# Recognition of an ester cyclase by a nanobody

The target was an ester cyclase from a Rubrobacteraceae bacterium.

Target sequence: MSVEENKAIVRREQGELWNHTGSLDAAAELFAPDRVEDAKLEAANVRRGFPDLESTIEDLIAERDKVVAHWRAQATHQGEYMGIPPTGNRVNFRGISIYRIEGGQIAESWGVSDLLGLMQQLGAIREPGQAQGA

Starting nanobody, numbered sequentially along the chain: EVQLQASGGGFVQPGGSLRLSCAASGATLKYTFLGWFRQAPGKEREFVSAIIMFLPPNHYYADSVKGRFTISRDNSKNTVYLQMNSLRAEDTATYYCAWMPFSYWFGGRTYWGQGTQVTVSS

A model of the two together, with the target as the first chain:
Amino acid sequence: MSVEENKAIVRREQGELWNHTGSLDAAAELFAPDRVEDAKLEAANVRRGFPDLESTIEDLIAERDKVVAHWRAQATHQGEYMGIPPTGNRVNFRGISIYRIEGGQIAESWGVSDLLGLMQQLGAIREPGQAQGA
Amino acid sequence: EVQLQASGGGFVQPGGSLRLSCAASGATLKYTFLGWFRQAPGKEREFVSAIIMFLPPNHYYADSVKGRFTISRDNSKNTVYLQMNSLRAEDTATYYCAWMPFSYWFGGRTYWGQGTQVTVSS
């Protein structure tokens, strides 16, 4: 498949799983069969904490069978996330995800996100430069 | 599948010490978050301490435990520790370890241990 076709798969994955208006049922079309259940569960967990989440692709790069997405997310913390009850806080954070496409489906994925920044925005972790205790 | 085994809880007098351990089995995983939460009866779960892998310094503590608790990791044993000193009655809770492996999704899957009871009483 072409790199443009591989990019389109990732754009659809971002729109369906990472945006609140998308359908988690799309995972069966986008992911290799052994990945579908995990993808749906992870997206559902995020939606429980952040039911209005919107994700924007900032940069999308592809070569051979790999796609790299730099994304940004905005949301309101309106449900439980990582044991933290809803705070009502607006959050903004970024991540980078790497996908391997095989047979027109996502076969593997890796990534990182700014989890420290998110936890600070939720008030669970003290921001750097605040009061020094130890 | 990653499974977490938390241990080291028990009964201790105020001012005493305990060391909690949380061992992961199933695989050595890269992680973005490795830490501890606690929950007292009738209260919501709260953050205690974590190692967040990104930039130094990477050890974080809730204000209520700062200076008394120390988090550390032994990579060779795939284990995280929470050294708890100067324990107080308000530290009484079930302590849960949590691992968030390196993942491409925002909010990747978090694995939780079963919990270990810490009771601080005279």

All structures and binding changes described here were predicted by computation, not measured.

## The CDR3 loop

The first design put valine in place of the binder's Thr110, and modeling suggested a gain in affinity. The threonine had only grazed the target's Met82, whereas valine packed against it. Exchanging a hydroxyl for a methyl probably suited the nonpolar methionine. This design became the baseline, the best so far and the starting point for further mutations.

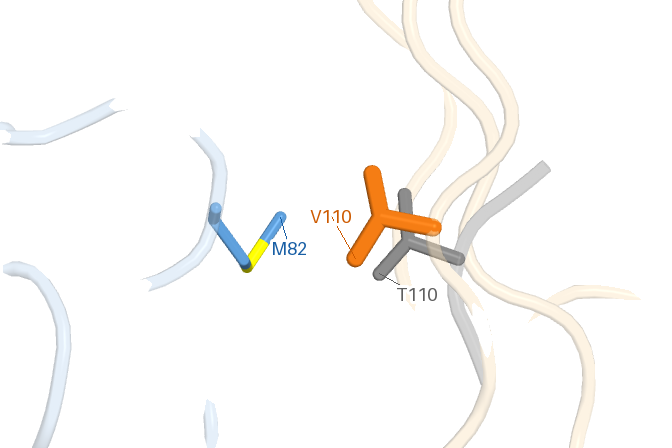
Valine (orange) in place of the binder's Thr110 (gray), beside the target's Met82 (blue). Throughout, dashed lines are the polar contacts of just the one model drawn; a bond that most other predictions lack is treated as absent in the text.

With isoleucine in place of Phe102, asparagine in place of Tyr104 and glycine in place of Trp105, the binder was predicted to bind far better. Asn104 hydrogen-bonded to the target's Glu42, and the Gly105 backbone to its Ser113. Ile102 packed on target Trp110 and Gly111 instead of Val112, while the binder's Ser103 gained backbone hydrogen bonds to target Ser109 and Trp110. Shedding these aromatic rings cost packing but may have let the loop settle against the target's strands. No single mutation could be credited, and all three entered the baseline.

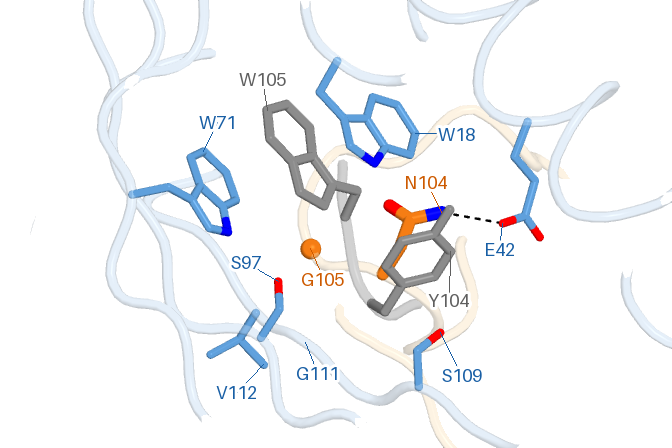
Asparagine in place of Tyr104 and glycine in place of Trp105, among target Trp18, Glu42, Trp71 and Ser97.

## CDR1, the aromatic pocket and CDR2

In silico, asparagine in place of Tyr31 left affinity far below the baseline. The tyrosine had no steady partner, and the asparagine packed on target Trp110. However, the binder's Ile102 lost that same tryptophan, and its Tyr60 lost target Ile125. These small rearrangements did not clearly explain so large a decline.

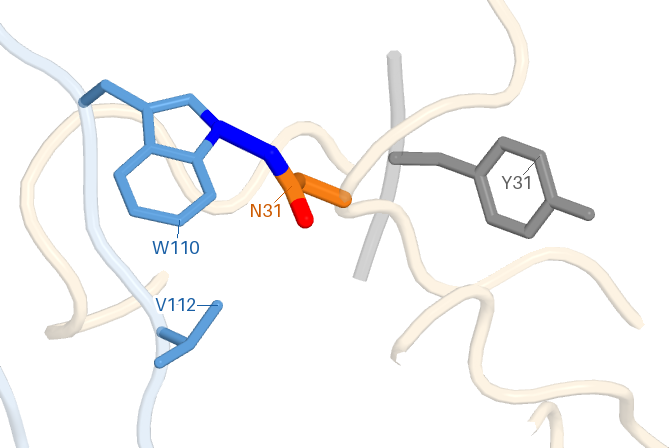
Asparagine in place of Tyr31 near target Trp110 and Val112, with the old binder laid onto the new pose.

Modeling suggested that the binder retained its affinity with tryptophan in place of Phe106. The larger ring kept the target's Trp18, Ser55 and Trp71, left Gln14, and reached Val46, Leu53, Ala73 and Phe93 in the same largely nonpolar pocket. The binder's Ser103 lost its backbone hydrogen bonds, perhaps offsetting the fuller packing. The baseline was unchanged.

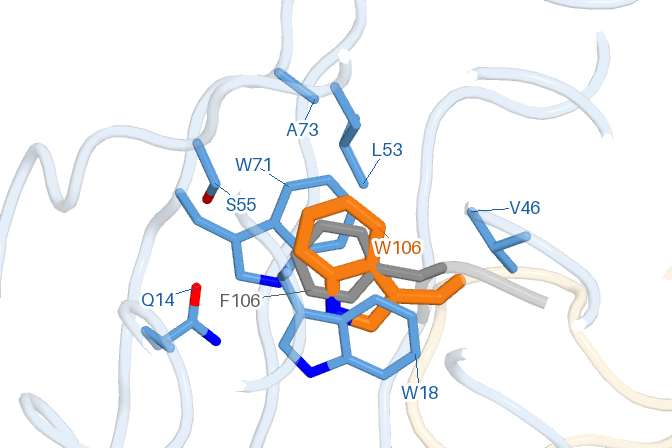
Tryptophan in place of Phe106, surrounded by target Trp18, Val46, Leu53, Trp71 and Ala73.

With tyrosine in place of Phe54 and asparagine in place of Gly108, the binder was expected to bind far worse. Tyr54 hydrogen-bonded to target Asp114 and the Leu116 backbone, in a region the phenylalanine had only brushed. Asn108, however, lost the glycine's backbone bond to target Asn45, and the binder's Ser103 lost its bonds to the strand. The CDR3 losses may have outweighed the CDR2 gains, and neither mutation was kept.

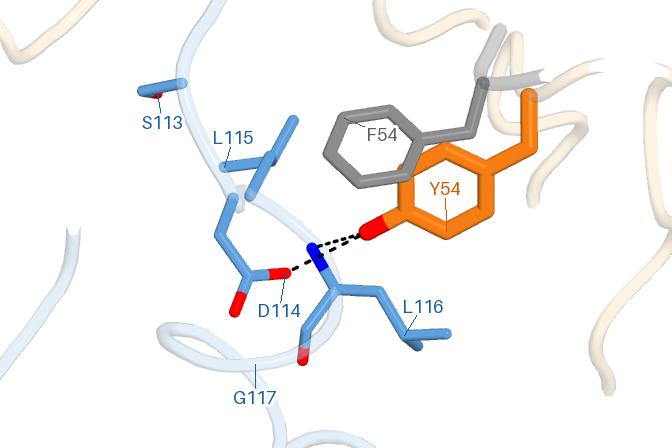
Tyrosine in place of Phe54, alongside target Ser113, Asp114, Leu115 and Leu116.

## The CDR3 tip and the target's strands

The design with glutamine in place of Phe33 and alanine in place of Gly105 fell far below the baseline in computed affinity. Phe33 had packed on target Met82 and Leu115, and Gly105 had bonded to target Ser113, but the variant could not be placed reliably. Either a polar amide on a nonpolar patch or an added methyl in a tight loop could have been responsible.

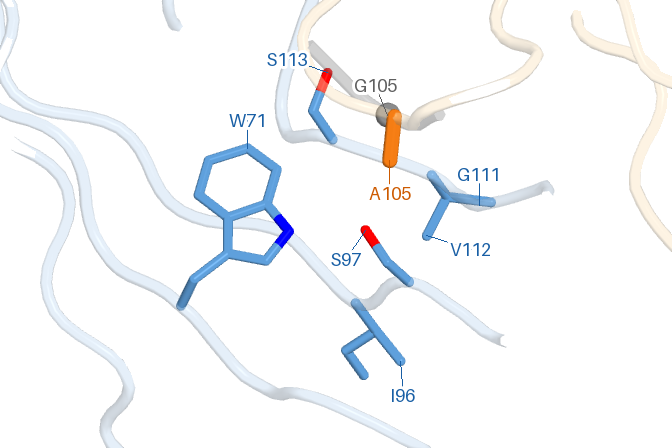
Alanine in place of Gly105, near target Trp71, Ser97, Gly111 and Ser113.

Histidine in place of Asn104, together with tyrosine in place of Phe106, brought a large loss of modeled affinity. His104 kept the hydrogen bond to target Glu42 and added one to Ser109, while Tyr106 bonded to target Gln14 and Ser55. Elsewhere, the binder's Ile52 and Ile102 came away from target Leu116 and Trp110, respectively. The new hydrogen bonds may not have repaid the lost packing and the cost of burying polar groups.

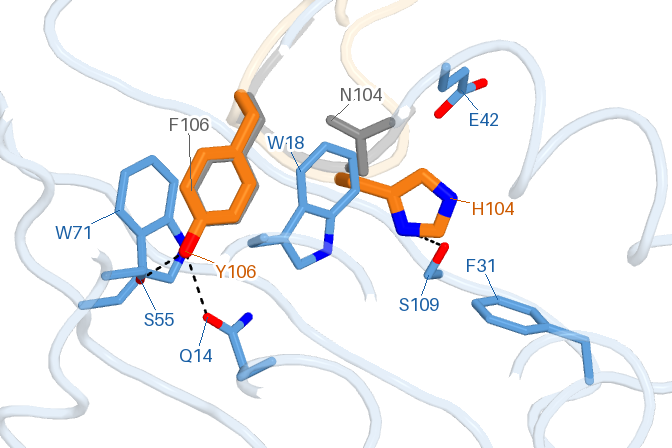
Histidine in place of Asn104 and tyrosine in place of Phe106, with target Gln14, Trp18, Glu42, Ser55 and Ser109.

With serine in place of Thr32, glutamate in place of Ser103 and leucine in place of Phe106, predicted binding was far weaker. No dependable arrangement of the complex emerged. Thr32 had been peripheral, but Ser103 had paired with a target strand and Phe106 had packed on target Trp18 and Trp71. An added negative charge near target Glu42 and the loss of the ring were both plausible causes.

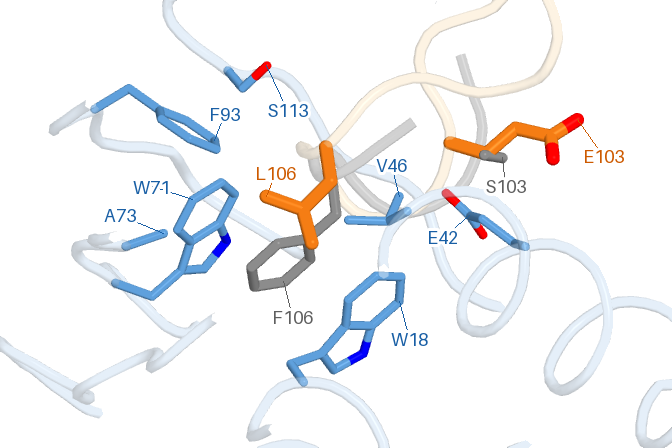
Glutamate in place of Ser103 and leucine in place of Phe106, with target Trp18, Glu42, Trp71 and Phe93.

In silico, combining isoleucine in place of Phe33, glutamate in place of Gly105 and tyrosine in place of Phe106 lowered affinity sharply. The binder's position became uncertain, so new contacts could not be assigned. Gly105 had lain close enough to bond to target Ser113, and a charged side chain might have fitted poorly there, although either accompanying mutation could have contributed.

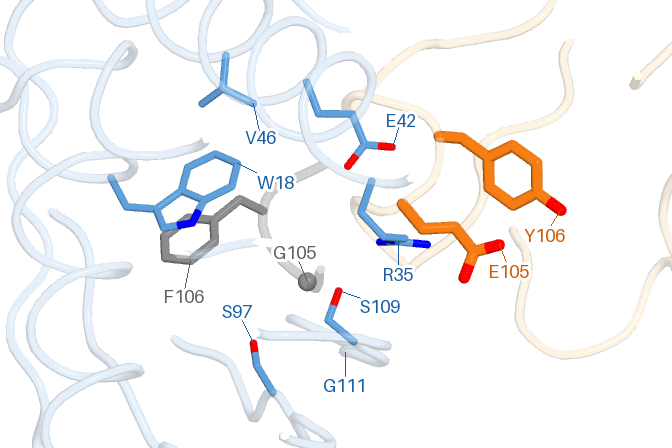
Glutamate in place of Gly105 and tyrosine in place of Phe106, laid onto the earlier design's pose near target Trp18, Glu42 and Ser97.

Modeling indicated a large loss of affinity with asparagine in place of Ser103, serine in place of Phe106 and aspartate in place of Gly107. Again there was no trustworthy bound structure. Serine presumably could not fill the phenylalanine's space, and aspartate put an acid where glycine had skimmed the target's Glu42 and Val46.

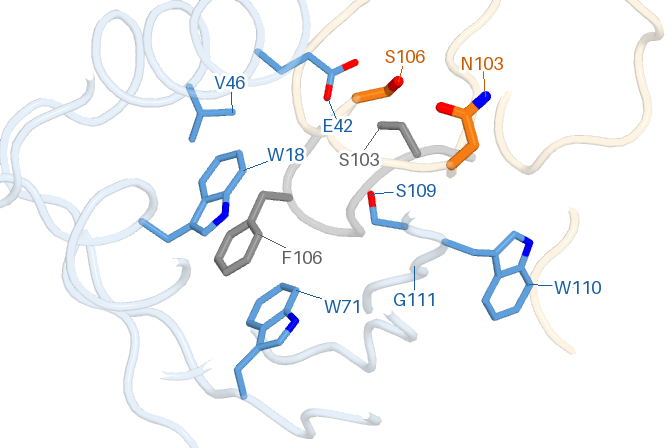
Asparagine in place of Ser103 and serine in place of Phe106, laid onto the earlier design's pose near target Trp18, Trp71, Ser109 and Trp110.

With histidine in place of Ser103 and asparagine in place of Arg109, the binder was expected to bind much less well. His103 preserved the serine's backbone bonds and added a hydrogen bond to target Glu42. Asn109 reached target Leu41 and Asn45 but gave up the arginine's salt bridge with Asp38. That lost charge pair may have mattered, as may the packing lost by the binder's Ile52 and Tyr60. The baseline stayed as it was.

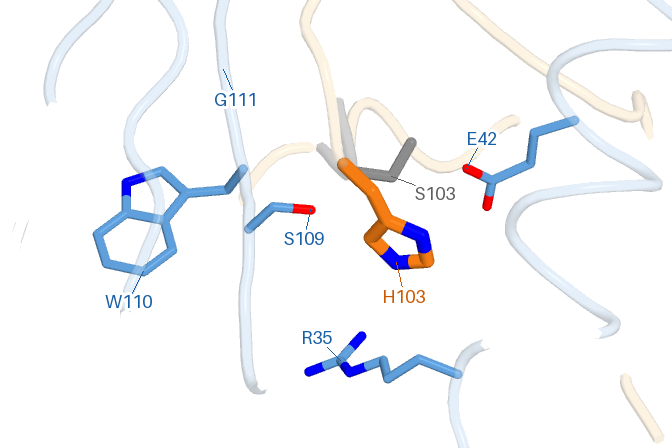
Histidine in place of Ser103, beside target Arg35, Glu42, Ser109 and Trp110.

## The pocket and the methionine patch

For the design with tryptophan in place of Phe106 and valine in place of Gly107, computed affinity improved over the baseline. Trp106 kept the target's Trp18 and Trp71 and added Val46, Phe50, Leu53, Ala73 and Phe93. Where glycine had made only glancing contacts, Val107 packed on target Met82 and bonded through its backbone to Tyr81.

The binder also shifted, bringing its framework Phe37 onto target Gly83 and its Arg45 into a salt bridge with target Glu80. Because the tryptophan alone had made little difference, the gain seemed to require Val107, by itself or in concert with the larger ring. Both mutations joined the baseline.

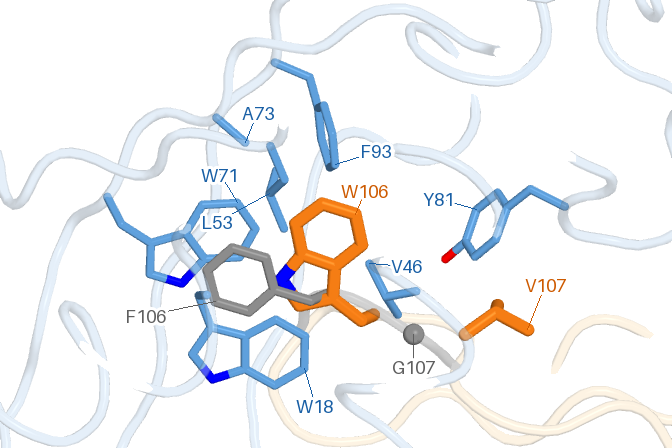
Tryptophan in place of Phe106 and valine in place of Gly107, among target Trp18, Val46, Trp71, Tyr81 and Phe93.

Modeling suggested that affinity held steady with asparagine in place of Tyr31 and tryptophan in place of Phe33. Asn31 only brushed target Trp110. Trp33 kept the phenylalanine's contacts with target Met82 and Met119 and extended to Leu115 and Leu116, but the binder's Met100 left Met82. The changes may have balanced out, and neither mutation was adopted.

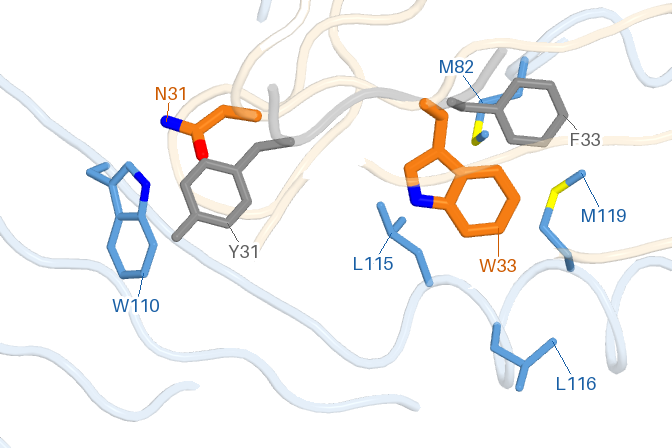
Asparagine in place of Tyr31 and tryptophan in place of Phe33, with target Met82, Trp110, Leu115 and Met119.

When leucine in place of Asn58 accompanied asparagine in place of Tyr31 and tryptophan in place of Phe33, the binder was predicted to bind about as well as the baseline. Position 58 had no lasting contact before or after. Asn31 hydrogen-bonded to the backbone of target Gly111, and Trp33 reached as far as target Ile125. The binder's Phe54 and Arg109 lost packing on target Val112 and Glu42, respectively, possibly canceling those gains. The baseline was retained.

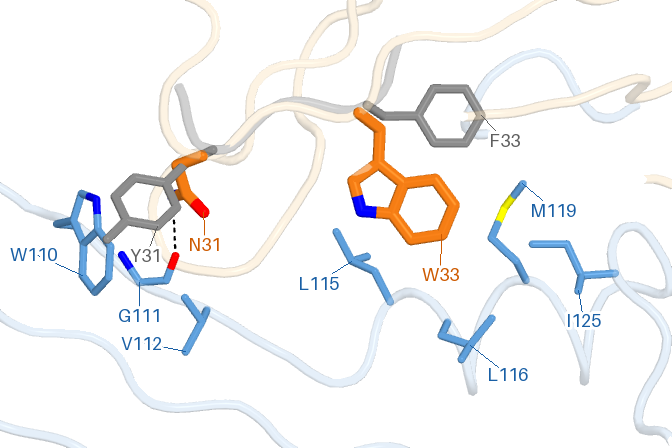
Asparagine in place of Tyr31 and tryptophan in place of Phe33, with target Gly111, Leu116, Met119 and Ile125.

## The pocket and its acidic rim

In silico, arginine in place of Gly108 reduced affinity relative to the baseline. The arginine kept the backbone bond to target Asn45, packed on Trp18 and Val46, and formed a salt bridge with Glu42. Meanwhile, the binder's Ser103 lost its hydrogen bond to that glutamate, and its Asn104 lost a backbone bond to target Ser97. The long side chain appeared to compete with interactions the loop already made.

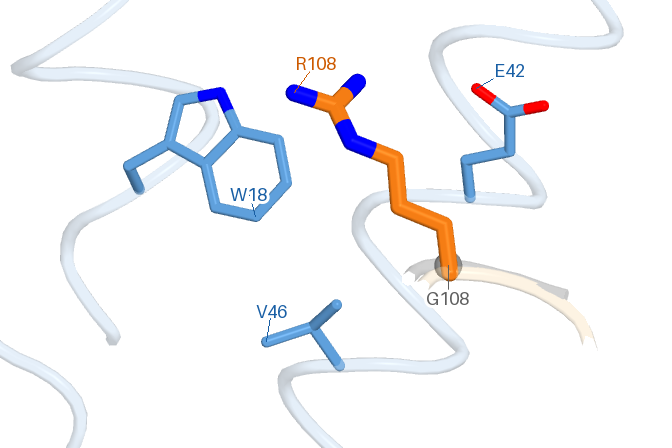
Arginine in place of Gly108, next to target Trp18, Glu42 and Val46.

Modeling pointed to a steep loss of affinity with leucine in place of Phe33 and phenylalanine in place of Trp106. Leu33 packed on target Leu115 instead of Met82 and Met119. Phe106 stayed in the pocket but no longer reached target Phe50, Leu53 or Ala73. Both smaller side chains probably filled their sites less well, though their effects could not be separated.

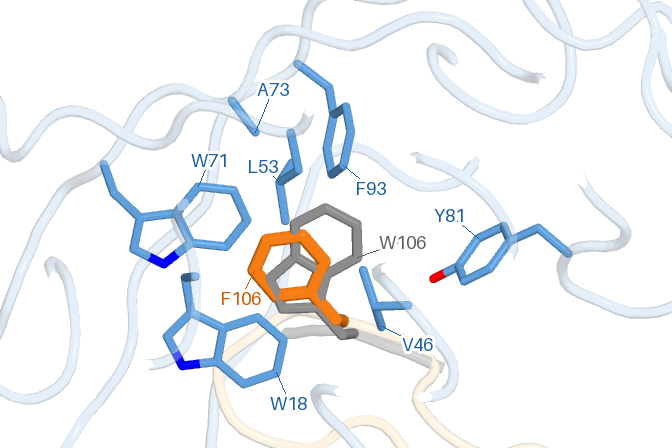
Phenylalanine in place of Trp106, among target Trp18, Leu53, Trp71, Ala73 and Phe93.

With alanine in place of Val107 and phenylalanine in place of Arg109, binding was expected to be far poorer. Ala107 kept its backbone bond to target Tyr81 but packed on Leu115 instead of Met82. Phe109 lay against target Leu41 and Glu42 without the arginine's salt bridges to Asp38 and Glu42. The binder also moved, parting its Arg45 from target Glu80, so lost charge pairing was a likely contributor.

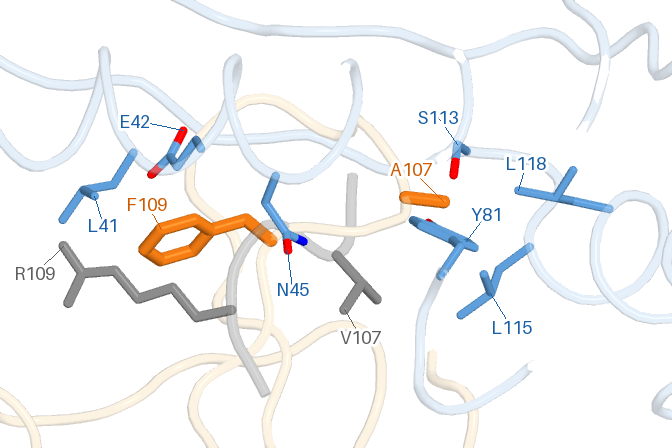
Alanine in place of Val107 and phenylalanine in place of Arg109, with target Leu41, Glu42, Tyr81 and Leu115.

The design with glycine in place of Met100 and leucine in place of Trp106 dropped far below the baseline in computed affinity. Glycine gave up the methionine's packing on target Met82, and leucine fell short of target Phe50, Leu53 and Ala73. The binder's Asn104 also lost a hydrogen bond to target Ser97, and its Arg109 the salt bridge to Asp38. Removing so much nonpolar bulk may have loosened the whole loop.

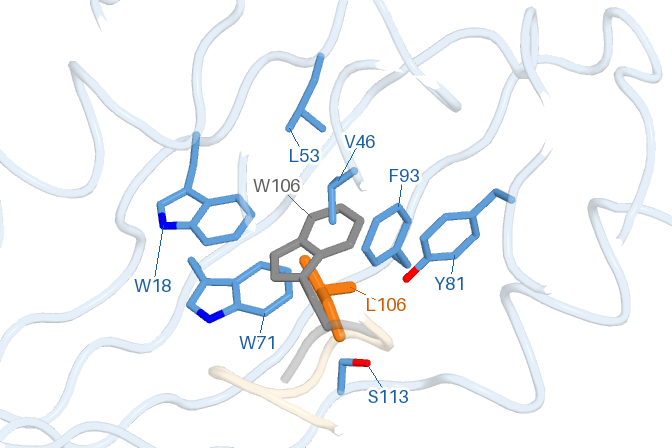
Leucine in place of Trp106, among target Trp18, Val46, Leu53, Trp71 and Phe93.

## The interface as a whole

The best design carried Ile102, Asn104, Gly105, Trp106, Val107 and Val110, all in CDR3. It was predicted to bind far better than the starting nanobody, and its interface was modeled with confidence.

Final sequence: EVQLQASGGGFVQPGGSLRLSCAASGATLKYTFLGWFRQAPGKEREFVSAIIMFLPPNHYYADSVKGRFTISRDNSKNTVYLQMNSLRAEDTATYYCAWMPISNGWVGRVYWGQGTQVTVSS

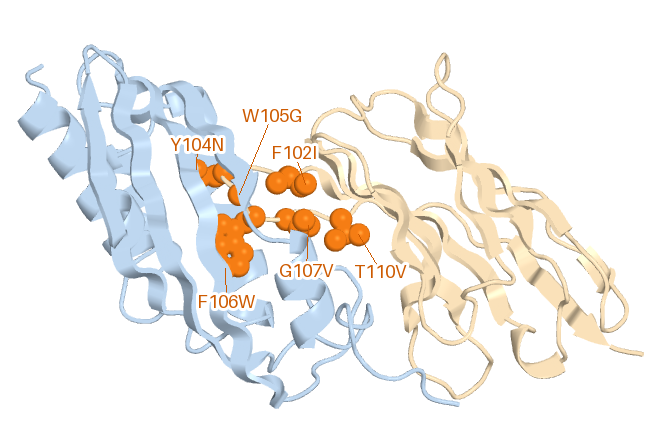
The final complex, with the target pale blue, the binder pale orange and the side chains that differ from the start shown as orange spheres.

The predictions favored a large nonpolar ring at binder position 106, in the pocket lined by the target's Trp18, Trp71 and Phe93, with tryptophan doing best when Val107 lay beside it. They favored a compact stretch of Ile102, Ser103, Asn104 and Gly105 leading into that ring, with hydrogen bonds from the loop to the target's strands. Nonpolar binder side chains suited the surface around target Met82, as with Phe33, Met100 and Val107, and earlier Val110. The binder's Arg109 complemented the target's acidic Asp38 and Glu42, and designs that replaced it or the neighboring Gly108 fared worse.

The predictions disfavored designs with a smaller or more polar residue at binder position 106, larger residues at 103 or 105, or no aromatic ring at 33, although these lessons came from combined mutations. They also gave no reward for new hydrogen bonds or salt bridges that came at the expense of the compact loop's existing contacts.